Mutating a minibinder against adenylyl-sulfate kinase

Our target was adenylyl-sulfate kinase from Sphingobacteriaceae.

Target sequence: MTGTQQQVNIGGTSVLGQNGMVVWLMGLSGAGKSTIARLLKQKLAEEGIFAISLDGDVMREGINKNLGFSDADRLENVRRVAEVANMLANNNVVAICSLITPLHEHQQMARETVNAPYFEVFVDCPIAVCEERDVKGLYQKARKNEIKGFTGISAPFKSPQHANLILHTAAEEPAESVALLYREIIQLIKP

Starting binder sequence: DPSYPYKTLEEKAEAAKTPELFEAFLKVKGSRRGLPYDVMKQVAEMLMKEKGLTREQVVEIFKN

Backbone model:
Amino acid sequence: MTGTQQQVNIGGTSVLGQNGMVVWLMGLSGAGKSTIARLLKQKLAEEGIFAISLDGDVMREGINKNLGFSDADRLENVRRVAEVANMLANNNVVAICSLITPLHEHQQMARETVNAPYFEVFVDCPIAVCEERDVKGLYQKARKNEIKGFTGISAPFKSPQHANLILHTAAEEPAESVALLYREIIQLIKP
Amino acid sequence: DPSYPYKTLEEKAEAAKTPELFEAFLKVKGSRRGLPYDVMKQVAEMLMKEKGLTREQVVEIFKN
């Protein structure tokens, strides 16, 4: 009855038996951030932990759809997600954020905005592998100059310098990556 | 402390009473962090739709 017990605990949010935190997944488009976030959320739910996923692509289709891909727009997108994540984490929710976060300035903004436990994850996948995966056809369009400022093609991605964990998704199965991440963060969530 | 958002059970129940009062609550919570209402609304809707939370439960999660 794991799911039922989890639902009961959620119903009494003021008595959640968990600490909040932010797990920030950064890396190239196609690196596996959304898959890892989904599977991590599933794993946490199986353990009775209340978590919510903040996905940069989903957020851009809603509240951030008027933001472009300039460095300033990317910075504001990061700031908004970090503020939401911080608010949730300070209310005992686990916030799983999945954003490219391409420049050190963007990475610093996320880290500095969160004043709750913050676990930075670099989802490290070589661009060649990301291009081969190219599920949405975005890399193909970027190579044809049909998308301007595409991270990894015509805009830079800077490897994070402060990652608490690096996931090598070209060589790891998604379940393996999630297991590594879960082991690192579970002590921060459970008292 | 500018903890303007509702803190007691009665105050939290008031914020959840009508859609209009809930909207006002979200606007106040968002403004403290430079977040537009549409951002707060989307997060509230995610909590309600994905986790089945009531407005009162969302208010409790945003209490801080």
């Amino acid at each position: 009855m794991t799911g039922t017990q989890q639902q009961v605990n959620i119903g009494g949010t003021s008595v959640l038996g968990q600490n909040g935190m932010v797990v920030w997944l950064m890396g190239l488009s196609g690196a596996g951030k959304s898959t890892i976030a989904r599977l991590l959320k599933q794993k946490l739910a199986e353990e009775g932990i209340f978590a919510i996923s903040l996905d940069g692509d989903v957020m851009r289709e809603g509240i951030n759809k008027n933001l472009g891909f300039s460095d300033a727009d990317r910075l504001e997108n990061v700031r908004r997600v970090a503020e939401v994540a911080n608010m949730l984490a300070n209310n005992n929710v686990v916030a799983i954020c999945s954003l490219i976060t391409p420049l050190h300035e963007h990475q610093q903004m996320a880290r500095e905005t969160v004043n709750a436990p913050y676990f930075e994850v670099f989802v490290d996948c070589p661009i060649a592998v990301c291009e081969e995966r190219d599920v949405k056809g975005l890399y193909q369009k970027a190579r044809k100059n049909e998308i301007k400022g595409f991270t990894g093609i015509s805009a830079p991605f800077k490897s994070p310098q402060h990652a608490n964990l690096i996931l090598h998704t070209a060589a790891e199965e998604p379940a393996e990556s999630v297991a590594l991440l879960y082991r690192e963060i579970i002590q921060l969530i459970k008292p | 402390d500018p903890s303007y958002p509702y803190k007691t059970l009665e105050e939290k129940a008031e914020a959840a009473k009508t859609p209009e009062l809930f909207e006002a609550f979200l606007k106040v919570k968002g403004s403290r962090r430079g977040l537009p209402y549409d951002v707060m609304k989307q997060v509230a809707e995610m909590l309600m739709k994905e986790k089945g939370l009531t407005r009162e439960q969302v208010v409790e999660i945003f209490k801080n």

Every structure here was predicted, and every effect came from comparing modelled interfaces rather than from measurement.

With L35F, L47N and N64G, the first candidate was expected to bind far less tightly than the starting design, our initial running best. Originally, the binder's loop residue Leu35 lay against the target's Arg80 and Glu83, its Leu47 in helix 3 met target Phe50 and Ile52, and its terminal Asn64 hydrogen-bonded to target Asn90 and Asn91. The candidate could not be placed reliably. A polar asparagine may have suited the hydrophobic patch poorly, but the three effects could not be separated.

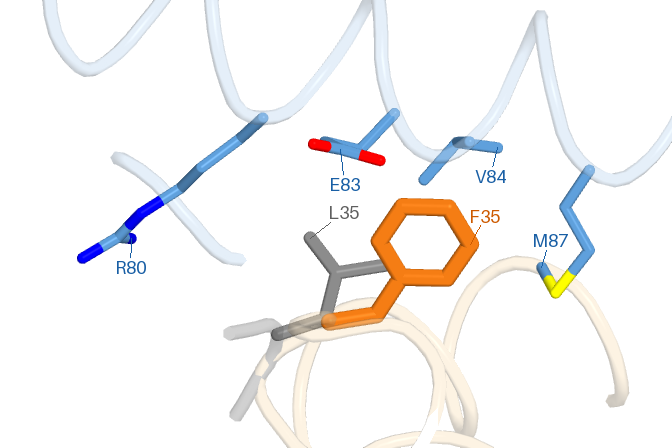
L35F is laid onto the earlier pose near target Arg80 and Glu83, with the old side chain gray, the new one orange and target residues blue. Each close-up shows one of several predicted models, with close polar atoms joined by dashes; some don't hold up in repeat predictions, and the text doesn't count them.

It seemed that N64L alone left predicted affinity lower. The binder's Asn64 had formed hydrogen bonds with target Asn91 and the backbone of target Asn90, whereas leucine found no lasting partner. Its side chain cannot make such bonds, which probably explained the loss.

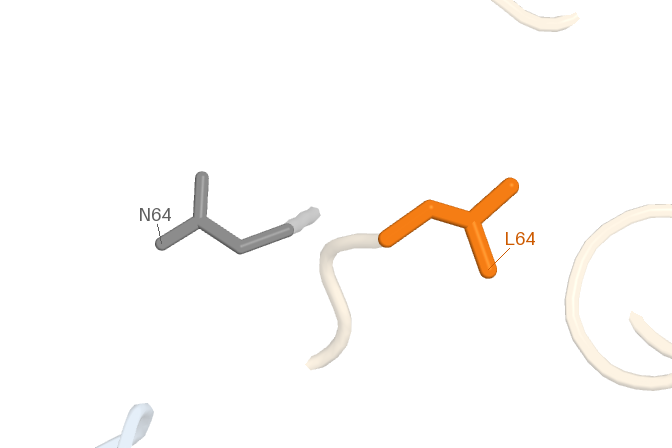
N64L is shown with the old binder laid onto the new pose and no target residue near enough to draw.

The candidate carrying L35D, Q42H and E60N was predicted to be a far worse binder than the running best. The binder's Gln42, in helix 3, had rested on target Ile63 and bonded to its backbone, while Glu60, in helix 4, only grazed the target. No dependable complex emerged. Aspartate at position 35 would have put a negative charge near target Glu83, one possible cause among several.

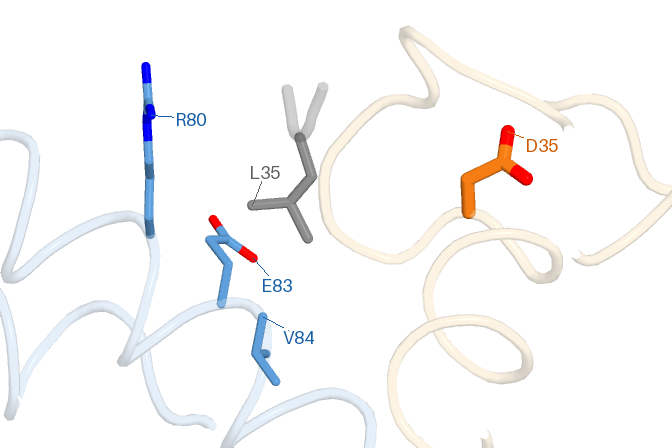
L35D is laid onto the earlier pose beside target Arg80, Glu83 and Val84.

With I61T, modelled binding held about steady, and the starting design stayed. In helix 4, the binder's Ile61 had touched target Phe50 and bonded through its own backbone to target Asn91. Threonine kept that bond and leaned on Asn91 instead. Both side chains branch close to the backbone, which perhaps made the exchange tolerable.

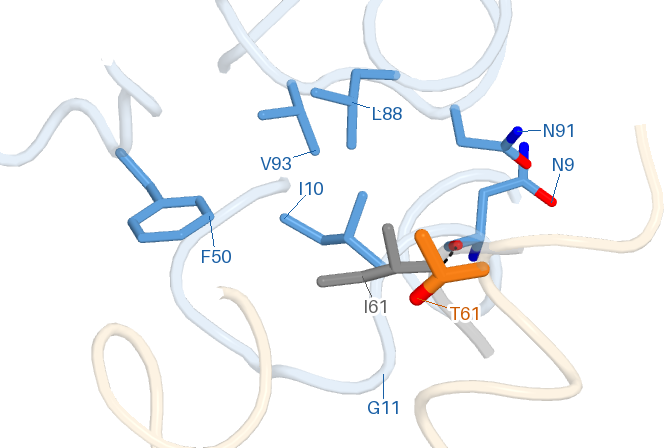
I61T is shown among target Ile10, Phe50, Asn91 and Val93.

With I61G, the binder was expected to bind far less tightly. Glycine still had the backbone atoms to bond with target Asn91, yet no convincing placement was found. Set beside threonine, this suggested that the position needed a side chain, either to fill space or to keep helix 4 from becoming too flexible.

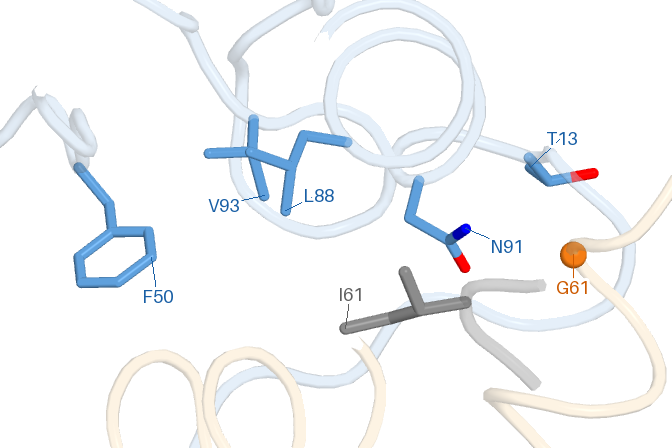
I61G is shown with target Phe50, Leu88, Asn91 and Val93.

V39E appeared to leave computed affinity much lower. The binder's Val39, in helix 3, had sat against target Ile63, and with glutamate the binding mode became uncertain. Burying a charge against a hydrophobic side chain is costly, and that was the likely trouble.

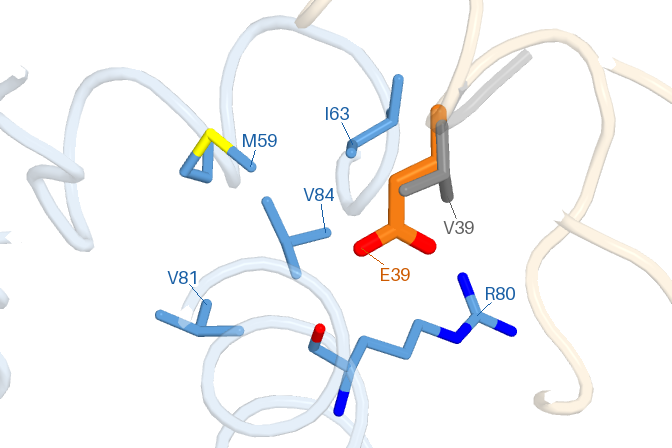
V39E is shown near target Met59, Ile63, Arg80 and Val84.

The K51R, E60P and F62Y candidate was, by prediction, a much poorer binder than the running best. The binder's Lys51, in helix 3, had lain along target Phe50 and bonded to the backbone of target Ala51, while its Glu60 and Phe62 made only glancing contact. The new contacts could not be trusted. Proline may have disrupted helix 4, though it was not tested alone.

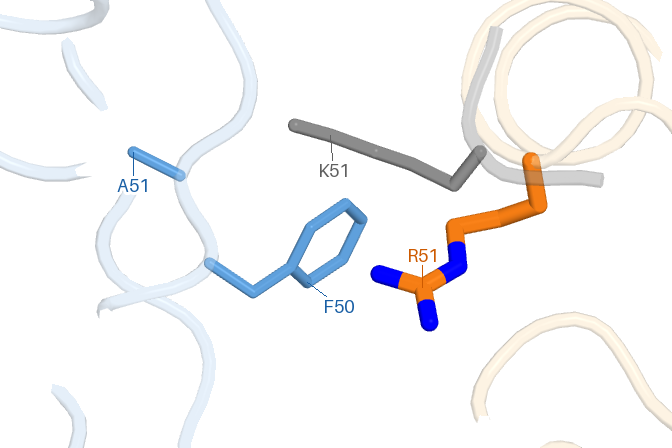
K51R is shown beside target Phe50 and Ala51.

With L35Y, predicted binding weakened sharply. Leucine had fitted against Arg80 and Glu83 on a target helix, while the tyrosine candidate had no well-defined position. This single mutation suggested that a bulky ring suited the site poorly, in keeping with the earlier candidate containing L35F.

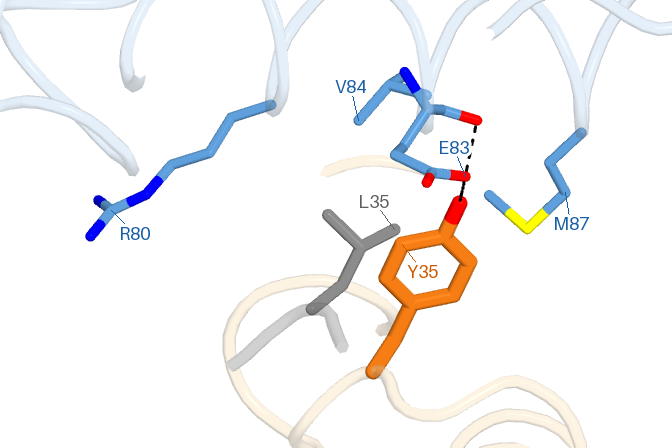
L35Y is laid onto the earlier pose by target Arg80, Glu83, Val84 and Met87.

With F62M, the binder was expected to bind more tightly, and this became the running best. In helix 4, its Phe62 had only brushed target Met87, Leu88 and Asn91, whereas methionine settled against Met87. The binder's Met46 also reached target Leu54, and its Ile61 reached target Val93. A flexible chain in place of a rigid ring may have let the surfaces fit more closely.

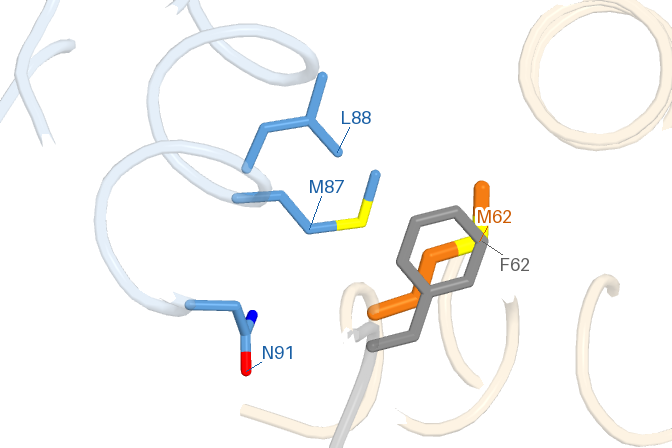
F62M is shown with target Met87, Leu88 and Asn91.

It seemed that adding A13I, M40L and I61V left predicted affinity higher, and all three were carried forward. Binder position 13, in helix 1, had no persistent target contact before or after. The binder's Leu40, in helix 3, kept methionine's contact with target Met87, and its Val61 kept both the backbone bond to target Asn91 and the contact with target Val93. Its Met46 lost touch with target Leu54. These contacts did not explain the gain, and no one mutation could be credited.

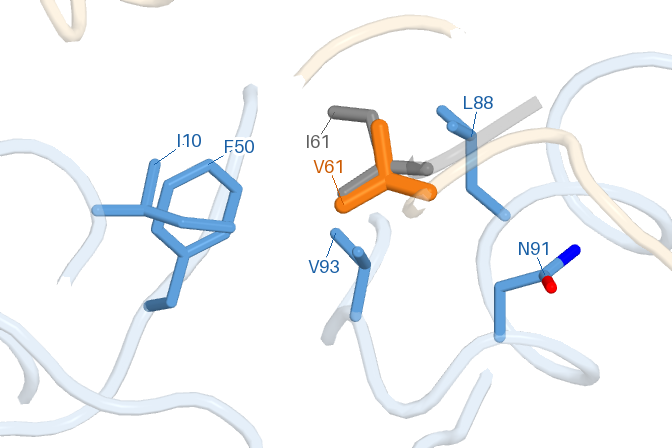
I61V is shown among target Ile10, Phe50, Asn91 and Val93.

The Y6P, V39L and V43I candidate was modelled as a far worse binder than the running best. Binder position 6, in a loop, still made no stable target contact. The binder's Leu39 now reached target Arg80 and Val84 as well as Ile63, and its Ile43 stayed on Val84. However, its Leu40 lost target Met87, and its Lys51 came near the like charge of target Lys41. The larger side chains may have shifted helix 3, so that contacts gained in one place came at a cost elsewhere.

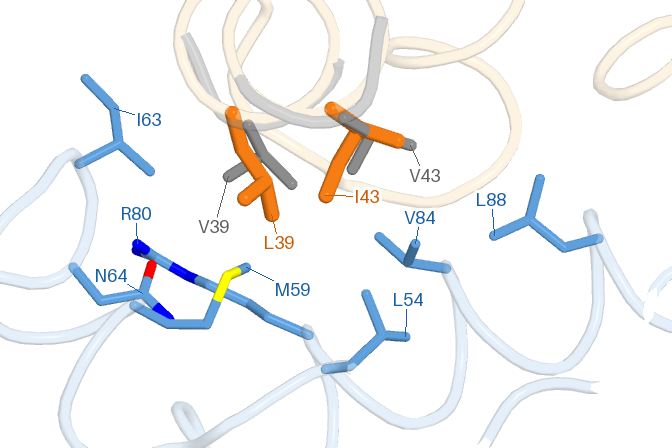
V39L and V43I are shown with target Ile63, Arg80 and Val84.

With K29R, L35V and K51P, computed binding weakened. In helix 2, the binder's Arg29 touched target Met87 as lysine had. Its shorter Val35 kept target Glu83 but lost Arg80, and its Pro51 kept target Phe50 but lost the bond to Ala51. Elsewhere, binder Arg33 traded target Met87 for Glu83, binder Gln42 gained target Val58 and Met59, and binder Met46 left target Ile52. The losses, perhaps with strain from a proline in helix 3, apparently outweighed the gains.

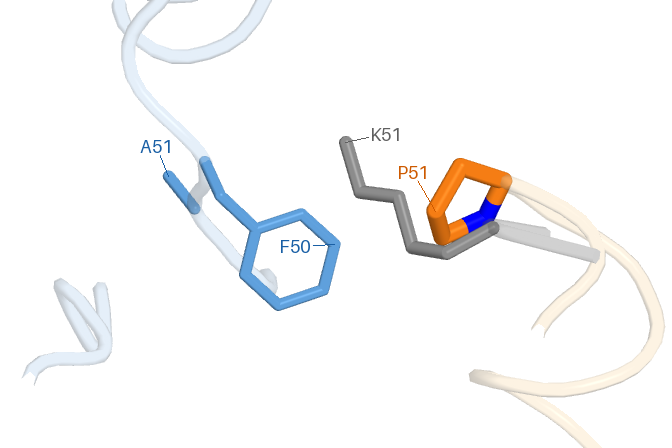
K51P is shown beside target Phe50 and Ala51.

With G34W, Q42F and N64L, the binder was expected to bind much less tightly. In the running best, the backbones of Gly34 and Asn64 bonded to target Arg79 and Asn91 respectively, and Gln42 bonded to the backbone of target Ile63. The candidate gave no reliable arrangement. Phenylalanine could not supply glutamine's bond, and tryptophan may not have fitted the glycine's loop, but their shares remained unknown.

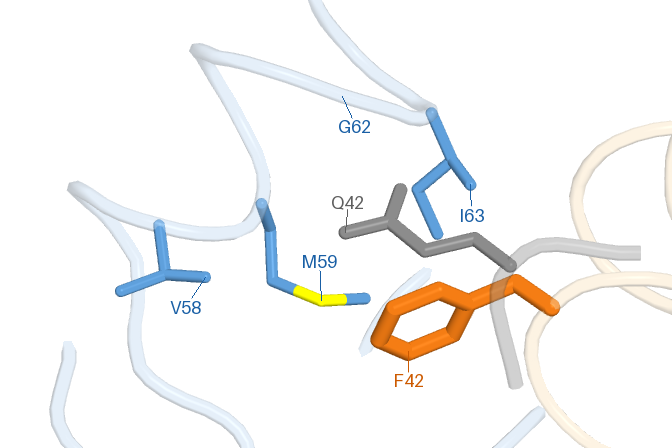
Q42F is shown near target Val58, Met59, Gly62 and Ile63.

R33H, K51F and V61I together appeared to leave modelled affinity lower. In helix 2, the binder's His33 kept target Met87 but lacked arginine's backbone bond to target Arg79. Its Phe51 kept target Phe50 but lost the bond to Ala51, and its Leu53 came off Phe50. The restored Ile61 added target Ile10 to valine's contacts, and binder Glu60 reached target Val8. The extra packing presumably did not make up for what was lost.

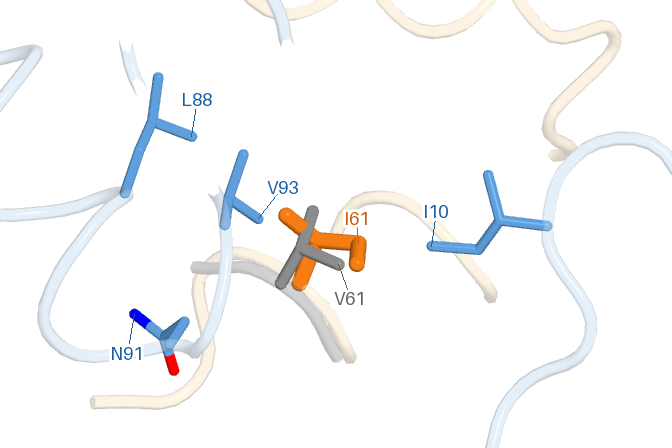
V61I is shown with target Ile10, Leu88, Asn91 and Val93.

The G34E, M46W and N64Y candidate was predicted to be a far weaker binder than the running best. The binder's Met46, in helix 3, had rested on target Ile52, while its Gly34 and Asn64 supplied backbone bonds. With no credible complex to inspect, crowding by tryptophan and the loss of a flexible glycine were only possible explanations.

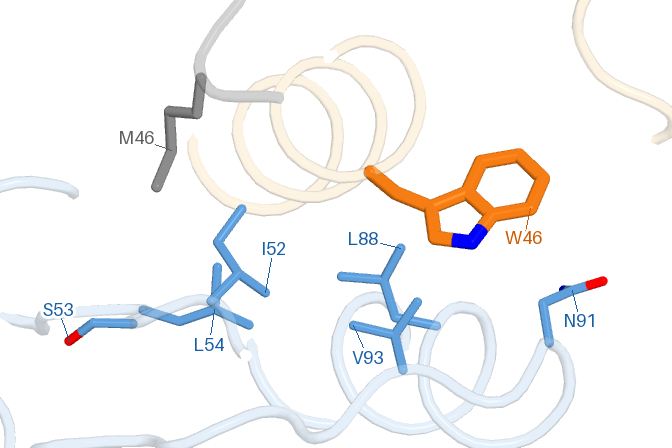
M46W is laid onto the earlier pose near target Ile52, Leu54 and Leu88.

The overall best therefore carried A13I, M40L, I61V and F62M. It was predicted to bind far better than the starting design, with a confidently modelled interface.

Final binder sequence: DPSYPYKTLEEKIEAAKTPELFEAFLKVKGSRRGLPYDVLKQVAEMLMKEKGLTREQVVEVMKN

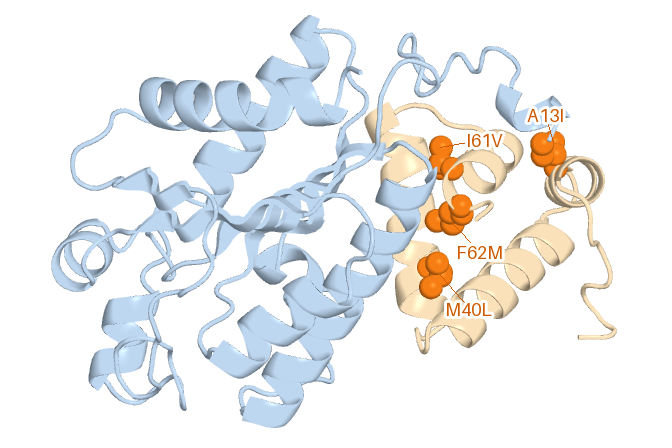
The whole final complex is shown with the target pale blue, the binder pale orange and the side chains that differ from the start as orange spheres.

So what did this target want? The predictions favored a hydrophobic face of moderately sized side chains on the binder's helix 3: Val39 on target Ile63, Leu40 on target Met87, Val43 on target Val84, and Met46 and Leu47 over the target's Ile52 and Phe50 patch. They also favored leucine at binder position 35 and methionine over phenylalanine at 62, the only gain traced to a single mutation. Position 61 accepted a compact branched side chain.

Around that face, the favored design kept hydrogen bonds from its Arg33 and Gly34 backbones to target Arg79, from its Gln42 and Lys51 to the target's backbone, and from its C-terminal backbone to target Asn91, along with a salt bridge from its Glu50 to target Lys41. The predictions argued against glutamate at binder position 39, tyrosine at 35, glycine at 61 and leucine at 64. Less certainly, since these mutations came in groups, they disfavored enlarging the side chains of the hydrophobic face, replacing the binder's Gly34, Gln42 or Lys51, and putting proline into its helices.